Designing a minibinder for a YqcC-like protein

The target is a YqcC-like domain-containing protein from Gammaproteobacteria.

Target sequence: MTKRTQLAGLLDDLQTELDQQGLWESMPPAPSAFDSQTPFFADTMAFTQWLQWVFIARFRAILDAQHPLPGQCDVAPMAEEALKEMDQETTQIIALLKQFDDHF

Starting binder sequence: SEEKVKDIARRVKEFNKRKEQVVKDFKEGKPNVEEARRLLKEAKKLKREALEPFLAGEGDYAGALYQAALNMIKIVKKIIEAVTGEEISDDDN

Folding the sequences together gives this model.
Amino acid sequence: MTKRTQLAGLLDDLQTELDQQGLWESMPPAPSAFDSQTPFFADTMAFTQWLQWVFIARFRAILDAQHPLPGQCDVAPMAEEALKEMDQETTQIIALLKQFDDHF
Amino acid sequence: SEEKVKDIARRVKEFNKRKEQVVKDFKEGKPNVEEARRLLKEAKKLKREALEPFLAGEGDYAGALYQAALNMIKIVKKIIEAVTGEEISDDDN
Repeated sequence: MTKRTQLAGLLDDLQTELDQQGLWESMPPAPSAFDSQTPFFADTMAFTQWLQWVFIARFRAILDAQHPLPGQCDVAPMAEEALKEMDQETTQIIALLKQFDDHF
Repeated sequence: SEEKVKDIARRVKEFNKRKEQVVKDFKEGKPNVEEARRLLKEAKKLKREALEPFLAGEGDYAGALYQAALNMIKIVKKIIEAVTGEEISDDDN
């Protein structure tokens, strides 16, 4: 399997897990939510919304357009912090993000 | 451009209303496959149109519209496949 194929599979697994936990949304937040100057848009959206509408969206577009991958990706530490108090089971989301980060 | 992104956003909202009706019809046992196919073609067009501004750096909202189009493709594709048994390819271009 290529690195790009493995990353695409991890994005699929992330989407499936978010959906199974009831965290995958059909429509994006309001446009103004994306104008945030705060890391991970923490002031305008939940971390799981940022994962769906910013992180996954970005990597899907990069992979679909065959654009160069970014040189760095380190999202799992933020996921551990942001998700630690959620009622949902977040262990698999964090594990998948660690595997994703490991490709970089 | 900003005008292009606004047009795509408007069409995504209109699409969502039509998609909600197709999902409702499917759940009520009266699937509208013809409308689902029309929606699939529109969603693929929205996907292609949103990709350019997003990759050109016109902001994360363009990326969100790209993701919305992918959501739409997945939902209407599943409905068509469930009703017709066909396997729909992602390589429509």

All structures and binding effects described here are computed, not measured.

1. Problem: In binder helix 3, Asp60 touches target Phe41 and Val54, Tyr61 touches target Pro31 and Phe34, and Tyr66 lies against target Arg60 and Ala61 while hydrogen-bonding to target Asp64. What do Asp60→Glu, Tyr61→Trp and Tyr66→Trp do together? Solution: Predicted affinity is much lower. Glu60 gains a salt bridge to target Arg58, but Trp66 lacks the bond to Asp64, and binder Asn71 loses hydrogen bonds to target Trp24 and the Glu25 backbone. The larger rings may shift the helix. The starting design stays.

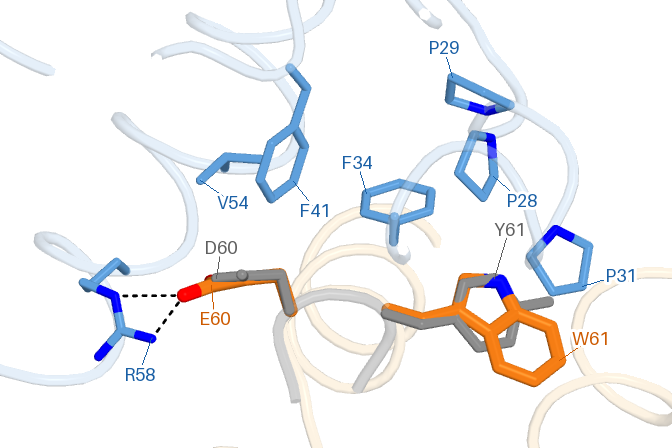
Asp60→Glu and Tyr61→Trp near target Pro31, Phe34, Phe41 and Arg58, with old side chains gray, new ones orange and target residues blue. Each close-up shows one of several predicted models, with close polar atoms joined by dashes; the discussion ignores those that don't recur across predictions.

2. Problem: Gln67, in binder helix 3, rests against target Trp24 and Trp53. How does Gln67→Trp fare? Solution: The swap is predicted to diminish binding greatly and is dropped. No reliable complex emerges, perhaps because another bulky ring cannot fit beside those tryptophans.

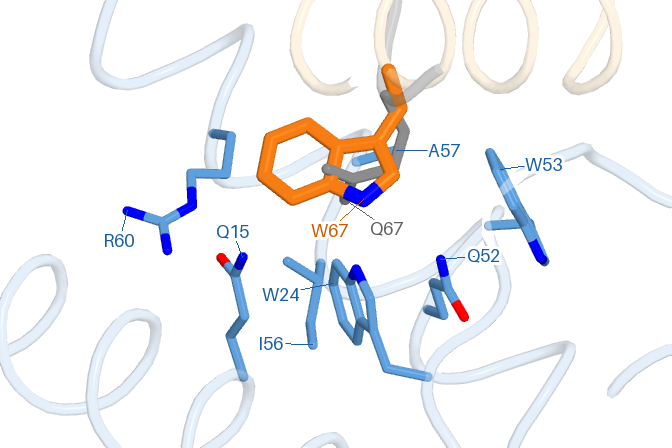
Gln67→Trp with target Trp24, Trp53 and Arg60.

3. Problem: Binder Lys13, in helix 1, grazes target Met27. In helix 3, Ala64 meets target Phe34 and Trp53, and Gln67 meets target Trp24 and Trp53. What follows from Lys13→Ala, Ala64→Gln and Gln67→Met? Solution: Predicted affinity is far lower, so the starting design remains. The mutant's placement is uncertain. Gln64 might crowd the target's rings, but no swap is tested separately.

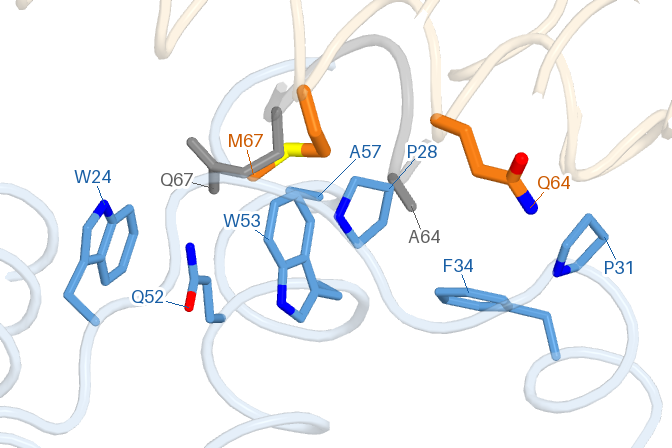
Gln67→Met and Ala64→Gln, overlaid on the earlier design's pose, with target Trp24, Phe34 and Trp53.

4. Problem: Binder Gln67 holds a polar amide beside target Trp24 and Trp53. What is the effect of Gln67→Leu? Solution: It is predicted to boost binding, and this mutant becomes the best design so far. Leu67 keeps those neighbors and adds target Gln52, Ile56 and Ala57. A compact nonpolar side chain seems to suit this largely hydrophobic pocket, outweighing the loss of binder Asn71's hydrogen bonds to target Trp24 and Glu25.

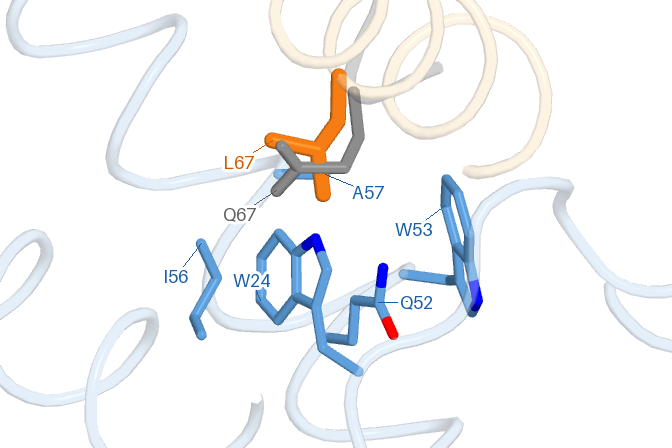
Gln67→Leu among target Trp24, Gln52, Trp53, Ile56 and Ala57.

5. Problem: Binder Lys13 skims target Met27, and Phe54, in helix 2, covers target Arg58 and Ala61. Binder Asp60 touches target Phe41 and Val54 and now pairs with Arg58. How do Lys13→Met, Phe54→Met and Asp60→Val compare? Solution: Predicted affinity is lower, and the swaps are discarded. Met13 settles against Met27 and Val60 adds target Phe34, but the salt bridge disappears and Met54 misses Ala61. These losses may outweigh the added nonpolar contact.

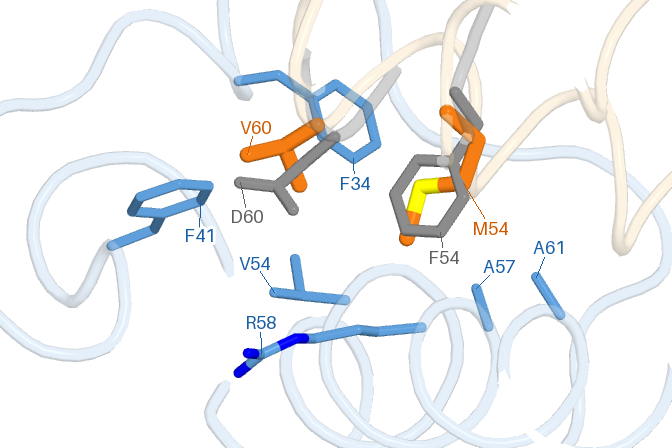
Asp60→Val and Phe54→Met near target Phe34, Phe41, Arg58 and Ala61.

6. Problem: Binder Phe54 lays its ring over target Arg58 and Ala61. What does Phe54→Tyr do? Solution: Predicted affinity is about the same, and Phe54 stays. Tyrosine touches the same residues, suggesting that the ring does the work and the hydroxyl adds little.

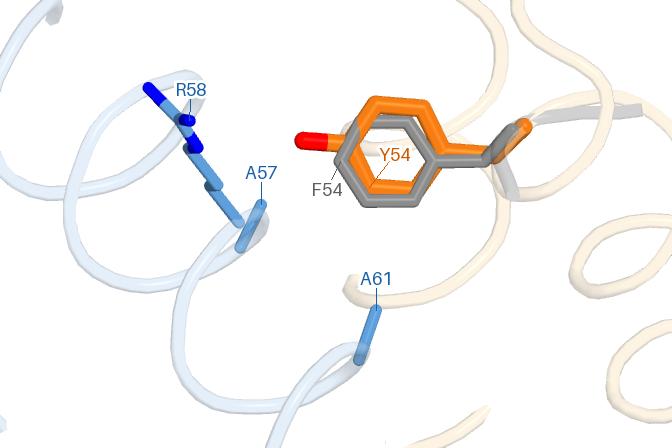
Phe54→Tyr beside target Ala57, Arg58 and Ala61.

7. Problem: Lys44, in binder helix 2, has no lasting contact with the target. What comes of Lys44→Trp? Solution: Predicted binding is essentially unchanged, and the swap is not kept. Binder Asp60 slips away from target Phe41, but Trp44 itself appears too distant to contribute.

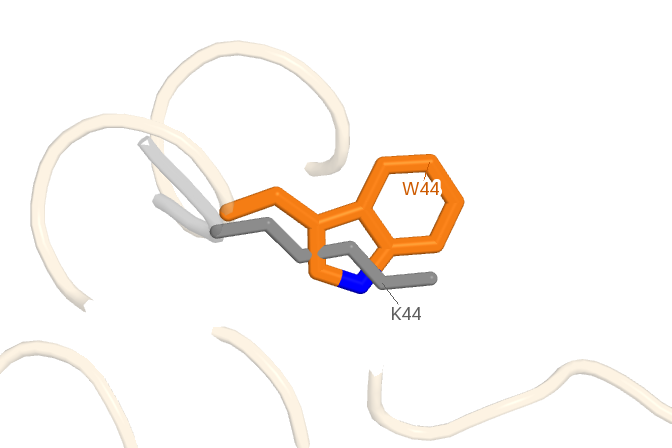
Lys44→Trp, with no target residue close enough to draw.

8. Problem: Leu70, in binder helix 3, leans on target Arg60. How does Leu70→Ala fare? Solution: Predicted affinity holds about level, and Leu70 is retained. Alanine no longer reaches the target, while binder Lys47 forms a salt bridge with target Asp64. Either the leucine contributes little or that bridge compensates.

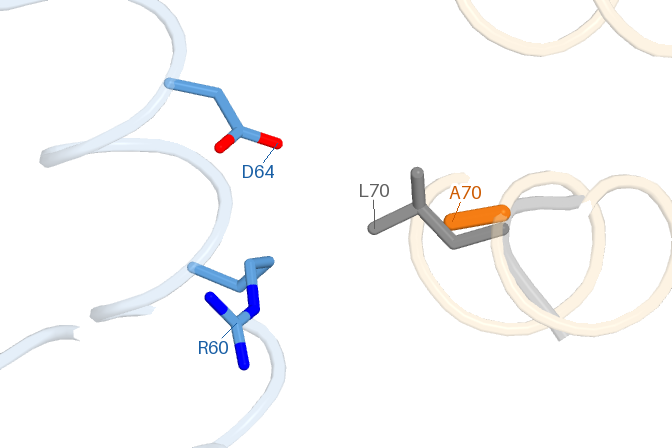
Leu70→Ala near target Arg60 and Asp64.

9. Problem: Val12, in binder helix 1, sits against Met27 in a target loop. What happens with Val12→Arg? Solution: This swap is predicted to diminish binding sharply, so Val12 stays. Arg12 touches Met27 and Pro28, but binder Asn71 leaves target Trp24, and binder Leu55 leaves target Ala65. A long, charged side chain against nonpolar loop residues may nudge the whole binder aside.

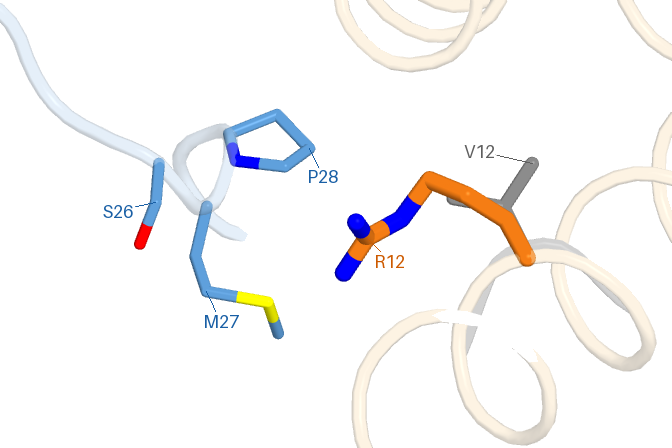
Val12→Arg beside target Ser26, Met27 and Pro28.

10. Problem: Binder Tyr61 nestles against target Pro31 and Phe34. What does Tyr61→Trp do alone? Solution: Predicted affinity is far lower, and the mutant, which has no dependable bound arrangement, is dropped. The site may fit tyrosine's shape too closely to welcome a wider ring, which could also help explain mutant 1.

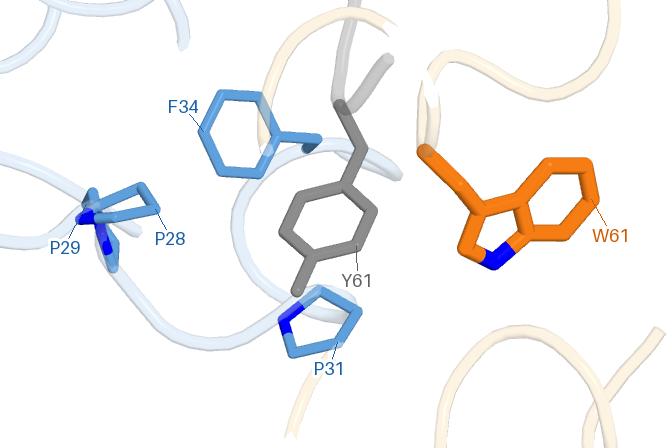
Tyr61→Trp, overlaid on the earlier design's pose, with target Pro28, Pro29, Pro31 and Phe34.

11. Problem: Binder Lys13 brushes target Met27, binder Tyr61 meets target Pro31 and Phe34, and binder Leu70 meets target Arg60. What do Lys13→Asn, Tyr61→Asn and Leu70→Trp yield? Solution: Together they are predicted to diminish binding greatly, and none is kept. The new residues retain those neighbors, and Trp70 adds a hydrogen bond to target Asp64, but binder Tyr66 loses packing against that aspartate. Small, polar Asn61 may be a poor substitute for a ring, though its share is not isolated.

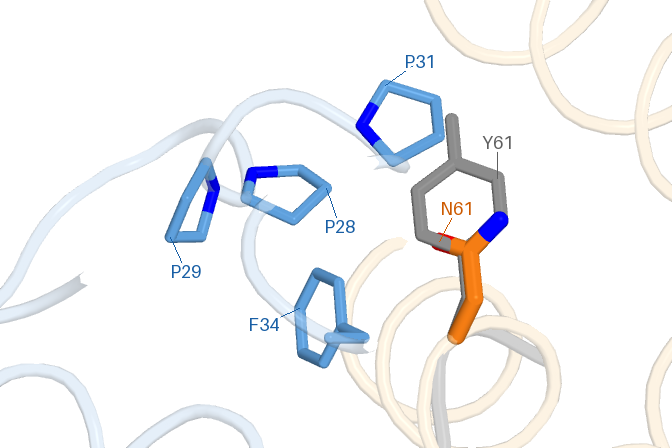
Tyr61→Asn with target Pro28, Pro29, Pro31 and Phe34.

12. Problem: Binder Ala64 tucks its methyl group against target Phe34 and Trp53. What is the effect of Ala64→Gly? Solution: Predicted affinity hardly moves, and Ala64 stays. Gly64 only grazes target Pro28 and Trp53. Meanwhile, binder Lys47 pairs with target Asp64, and binder Tyr66 bonds to the backbone of target Arg60, possibly offsetting the lost packing.

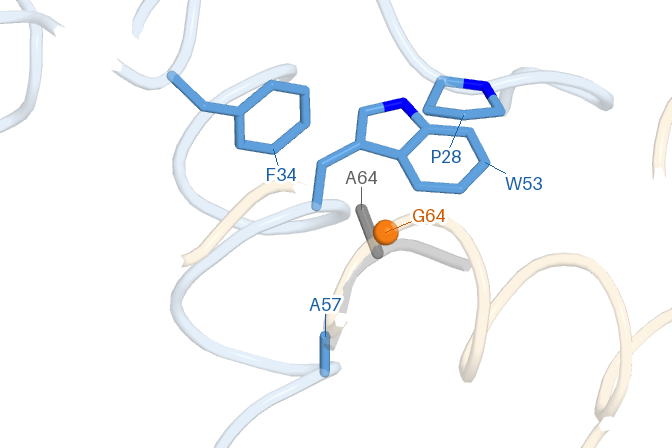
Ala64→Gly near target Pro28, Phe34, Trp53 and Ala57.

13. Problem: Lys19, in binder helix 1, lightly touches target Ser26. How does Lys19→Tyr compare? Solution: Predicted affinity is lower, so Lys19 remains. Tyr19 finds no stable partner, and binder Asp60 loses target Phe41. Mutant 7 loses that contact without penalty, so the contacts do not explain this result.

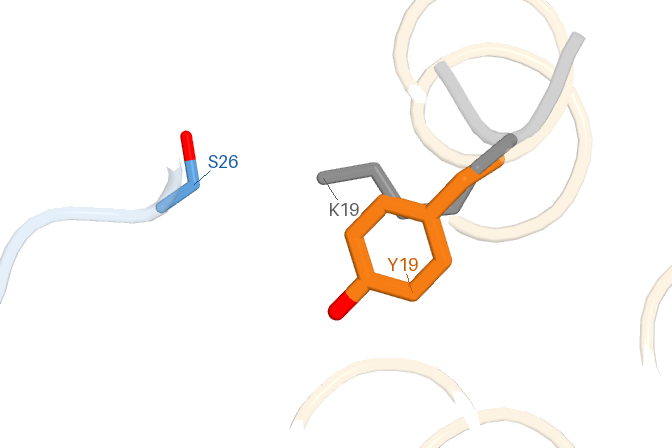
Lys19→Tyr near target Ser26.

14. Problem: Binder Phe15, in helix 1, makes no steady contact with the target. Binder Phe54 covers target Arg58 and Ala61, and Lys74, in helix 3, just reaches target Gln15. What follows from Phe15→Ala, Phe54→Tyr and Lys74→Arg? Solution: Predicted affinity is higher, and all three swaps join Leu67 in the best design so far. Arg74 forms a salt bridge with target Asp12 and a hydrogen bond with Gln15, despite the like charge of target Arg60 nearby. Ala15 stays off the interface, and Tyr54 keeps the ring's contacts. Binder Lys47 pairs with target Asp64, while Leu67 loses target Trp24. Since Phe54→Tyr alone is neutral, arginine's reach is a plausible cause, but Ala15 could also matter.

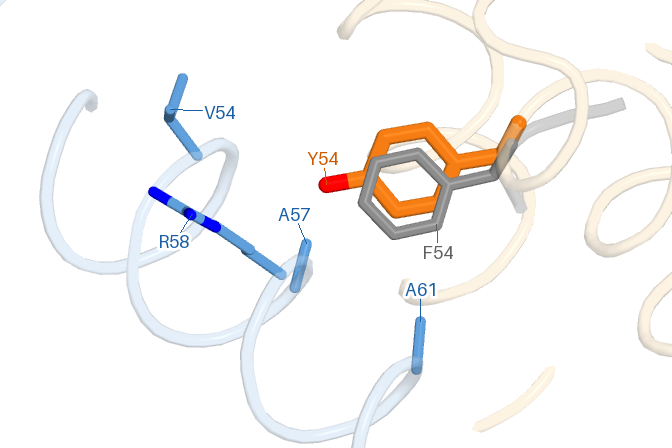
Phe54→Tyr with target Val54, Ala57, Arg58 and Ala61.

15. Problem: In binder helix 3, Asp60 now touches target Phe34 and Phe41, Leu67 touches target Gln52, Trp53, Ile56 and Ala57, and Asn71 touches target Trp24. What do Asp60→Asn, Leu67→Glu and Asn71→Asp do? Solution: The combination is predicted to diminish binding and is set aside. Asn60 keeps its neighbors, Glu67 pairs with target Arg60, and Asp71 hydrogen-bonds to target Gln15 and Trp24. However, Glu67 loses Gln52 and Ile56, and placing a charge in this hydrophobic pocket may cost more than the new bonds repay.

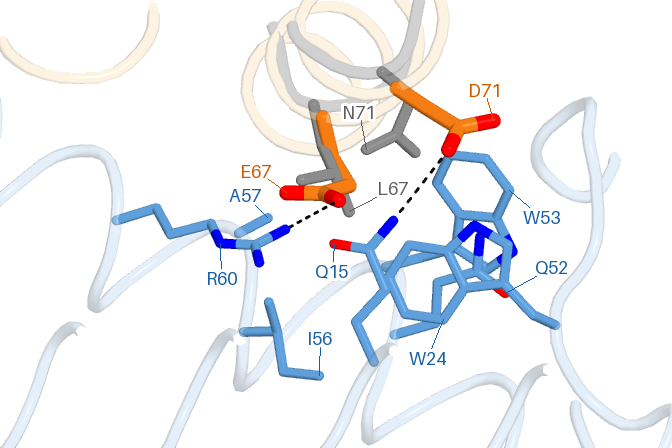
Leu67→Glu and Asn71→Asp near target Gln15, Trp24, Trp53 and Arg60.

16. Problem: In binder helix 3, Ala68 meets target Trp53, Asn71 meets target Trp24, and Arg74 bonds to target Asp12 and Gln15. How do Ala68→Ile, Asn71→Ile and Arg74→Trp fare? Solution: Predicted affinity is much lower, and none carries forward. The isoleucines keep the old contacts and Ile68 adds target Pro28, but Trp74 loses arginine's partners. Binder Val12 and Asn16 also leave target Met27. Both the missing polar bonds and crowding near the loop may contribute.

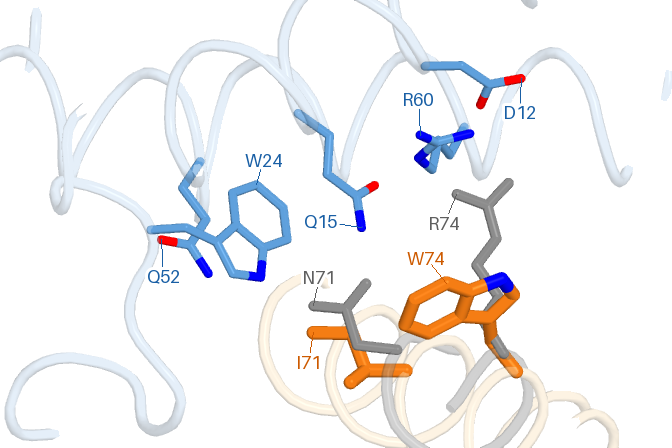
Arg74→Trp and Asn71→Ile near target Asp12, Gln15 and Trp24.

17. Problem: Lys4, early in binder helix 1, has no persistent target partner. What comes of Lys4→Arg? Solution: Predicted affinity stays much the same, and Lys4 is retained. Arg4 preserves the charge and likewise sits away from the target, presumably leaving the interface undisturbed.

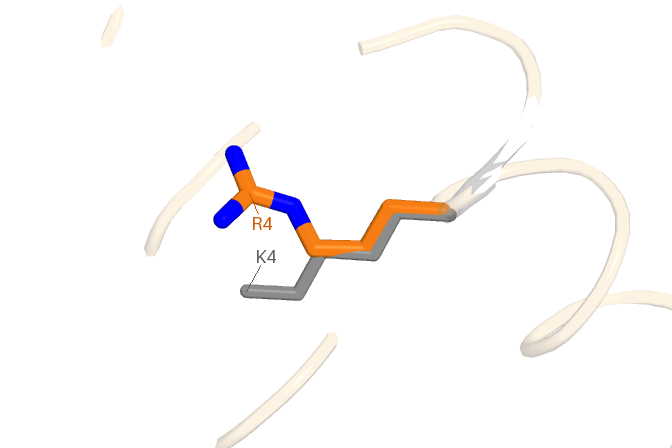
Lys4→Arg, with no target residue near enough to show.

18. Problem: Binder Leu51, in helix 2, touches target Ala61. Binder Tyr66 lies on target Arg60 and Ala61, hydrogen-bonding to the Arg60 backbone and target Asp64, while binder Arg74 bonds to target Asp12 and Gln15. What do Leu51→Ile, Tyr66→Leu and Arg74→Lys yield? Solution: They are predicted to diminish binding severely and are dropped. Ile51 merely skims target Asp64 and Ala65, Leu66 keeps only Ala61, and Lys74 only brushes Gln15. The lost hydrogen bonds and salt bridge probably matter, though the blame cannot be divided.

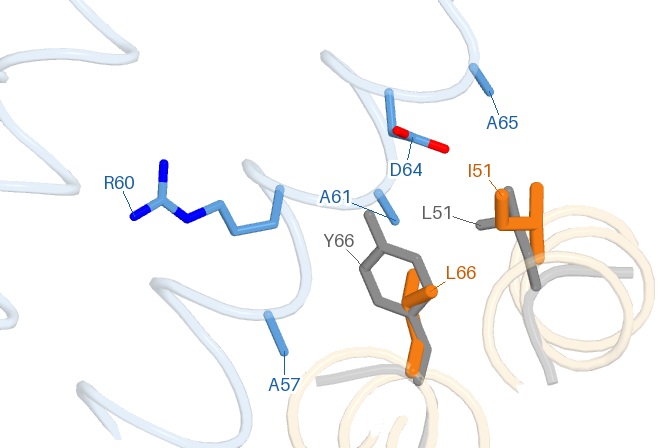
Tyr66→Leu and Leu51→Ile near target Arg60, Ala61, Asp64 and Ala65.

The best design overall is mutant 14, carrying Phe15→Ala, Phe54→Tyr, Gln67→Leu and Lys74→Arg. Its predicted affinity is far higher than the starting design's, and its interface is modelled with confidence.

Final binder sequence: SEEKVKDIARRVKEANKRKEQVVKDFKEGKPNVEEARRLLKEAKKLKREALEPYLAGEGDYAGALYLAALNMIRIVKKIIEAVTGEEISDDDN

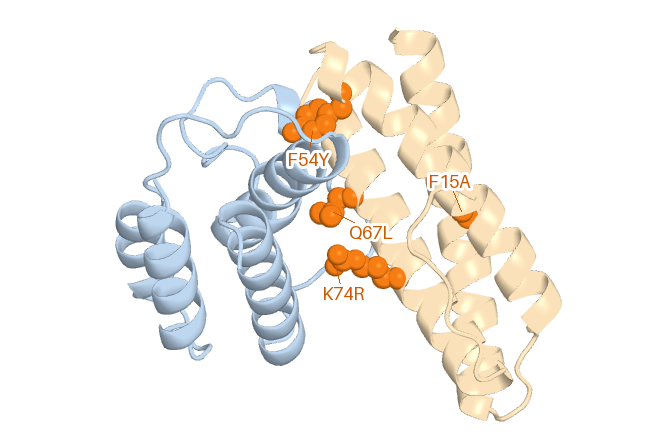
The final complex, with the target pale blue, the binder pale orange and side chains that differ from the start as orange spheres.

The predictions favor an interface centered on binder helix 3, with medium-sized, nonpolar Leu67 against target Trp53, Ile56 and Ala57, and Tyr61 against target Pro31 and Phe34. Small residues at binder positions 64 and 68 appear to suit target Trp53. Tyr66 offers a ring and hydrogen bonds to target Arg60 and Asp64, while Arg74 reaches target Asp12 and Gln15, although neither position is tested alone. On the flanks, the predictions favor compact Val12 against target Met27 and accept either phenylalanine or tyrosine at binder position 54. Binder positions 4, 44 and 70 tolerate the swaps tried.

The predictions argue against tryptophan at binder positions 61 and 67, arginine at 12, tyrosine at 19 and, less certainly, a charge at 67. Added bulk or a new salt bridge does not reliably raise predicted affinity when existing contacts are disturbed.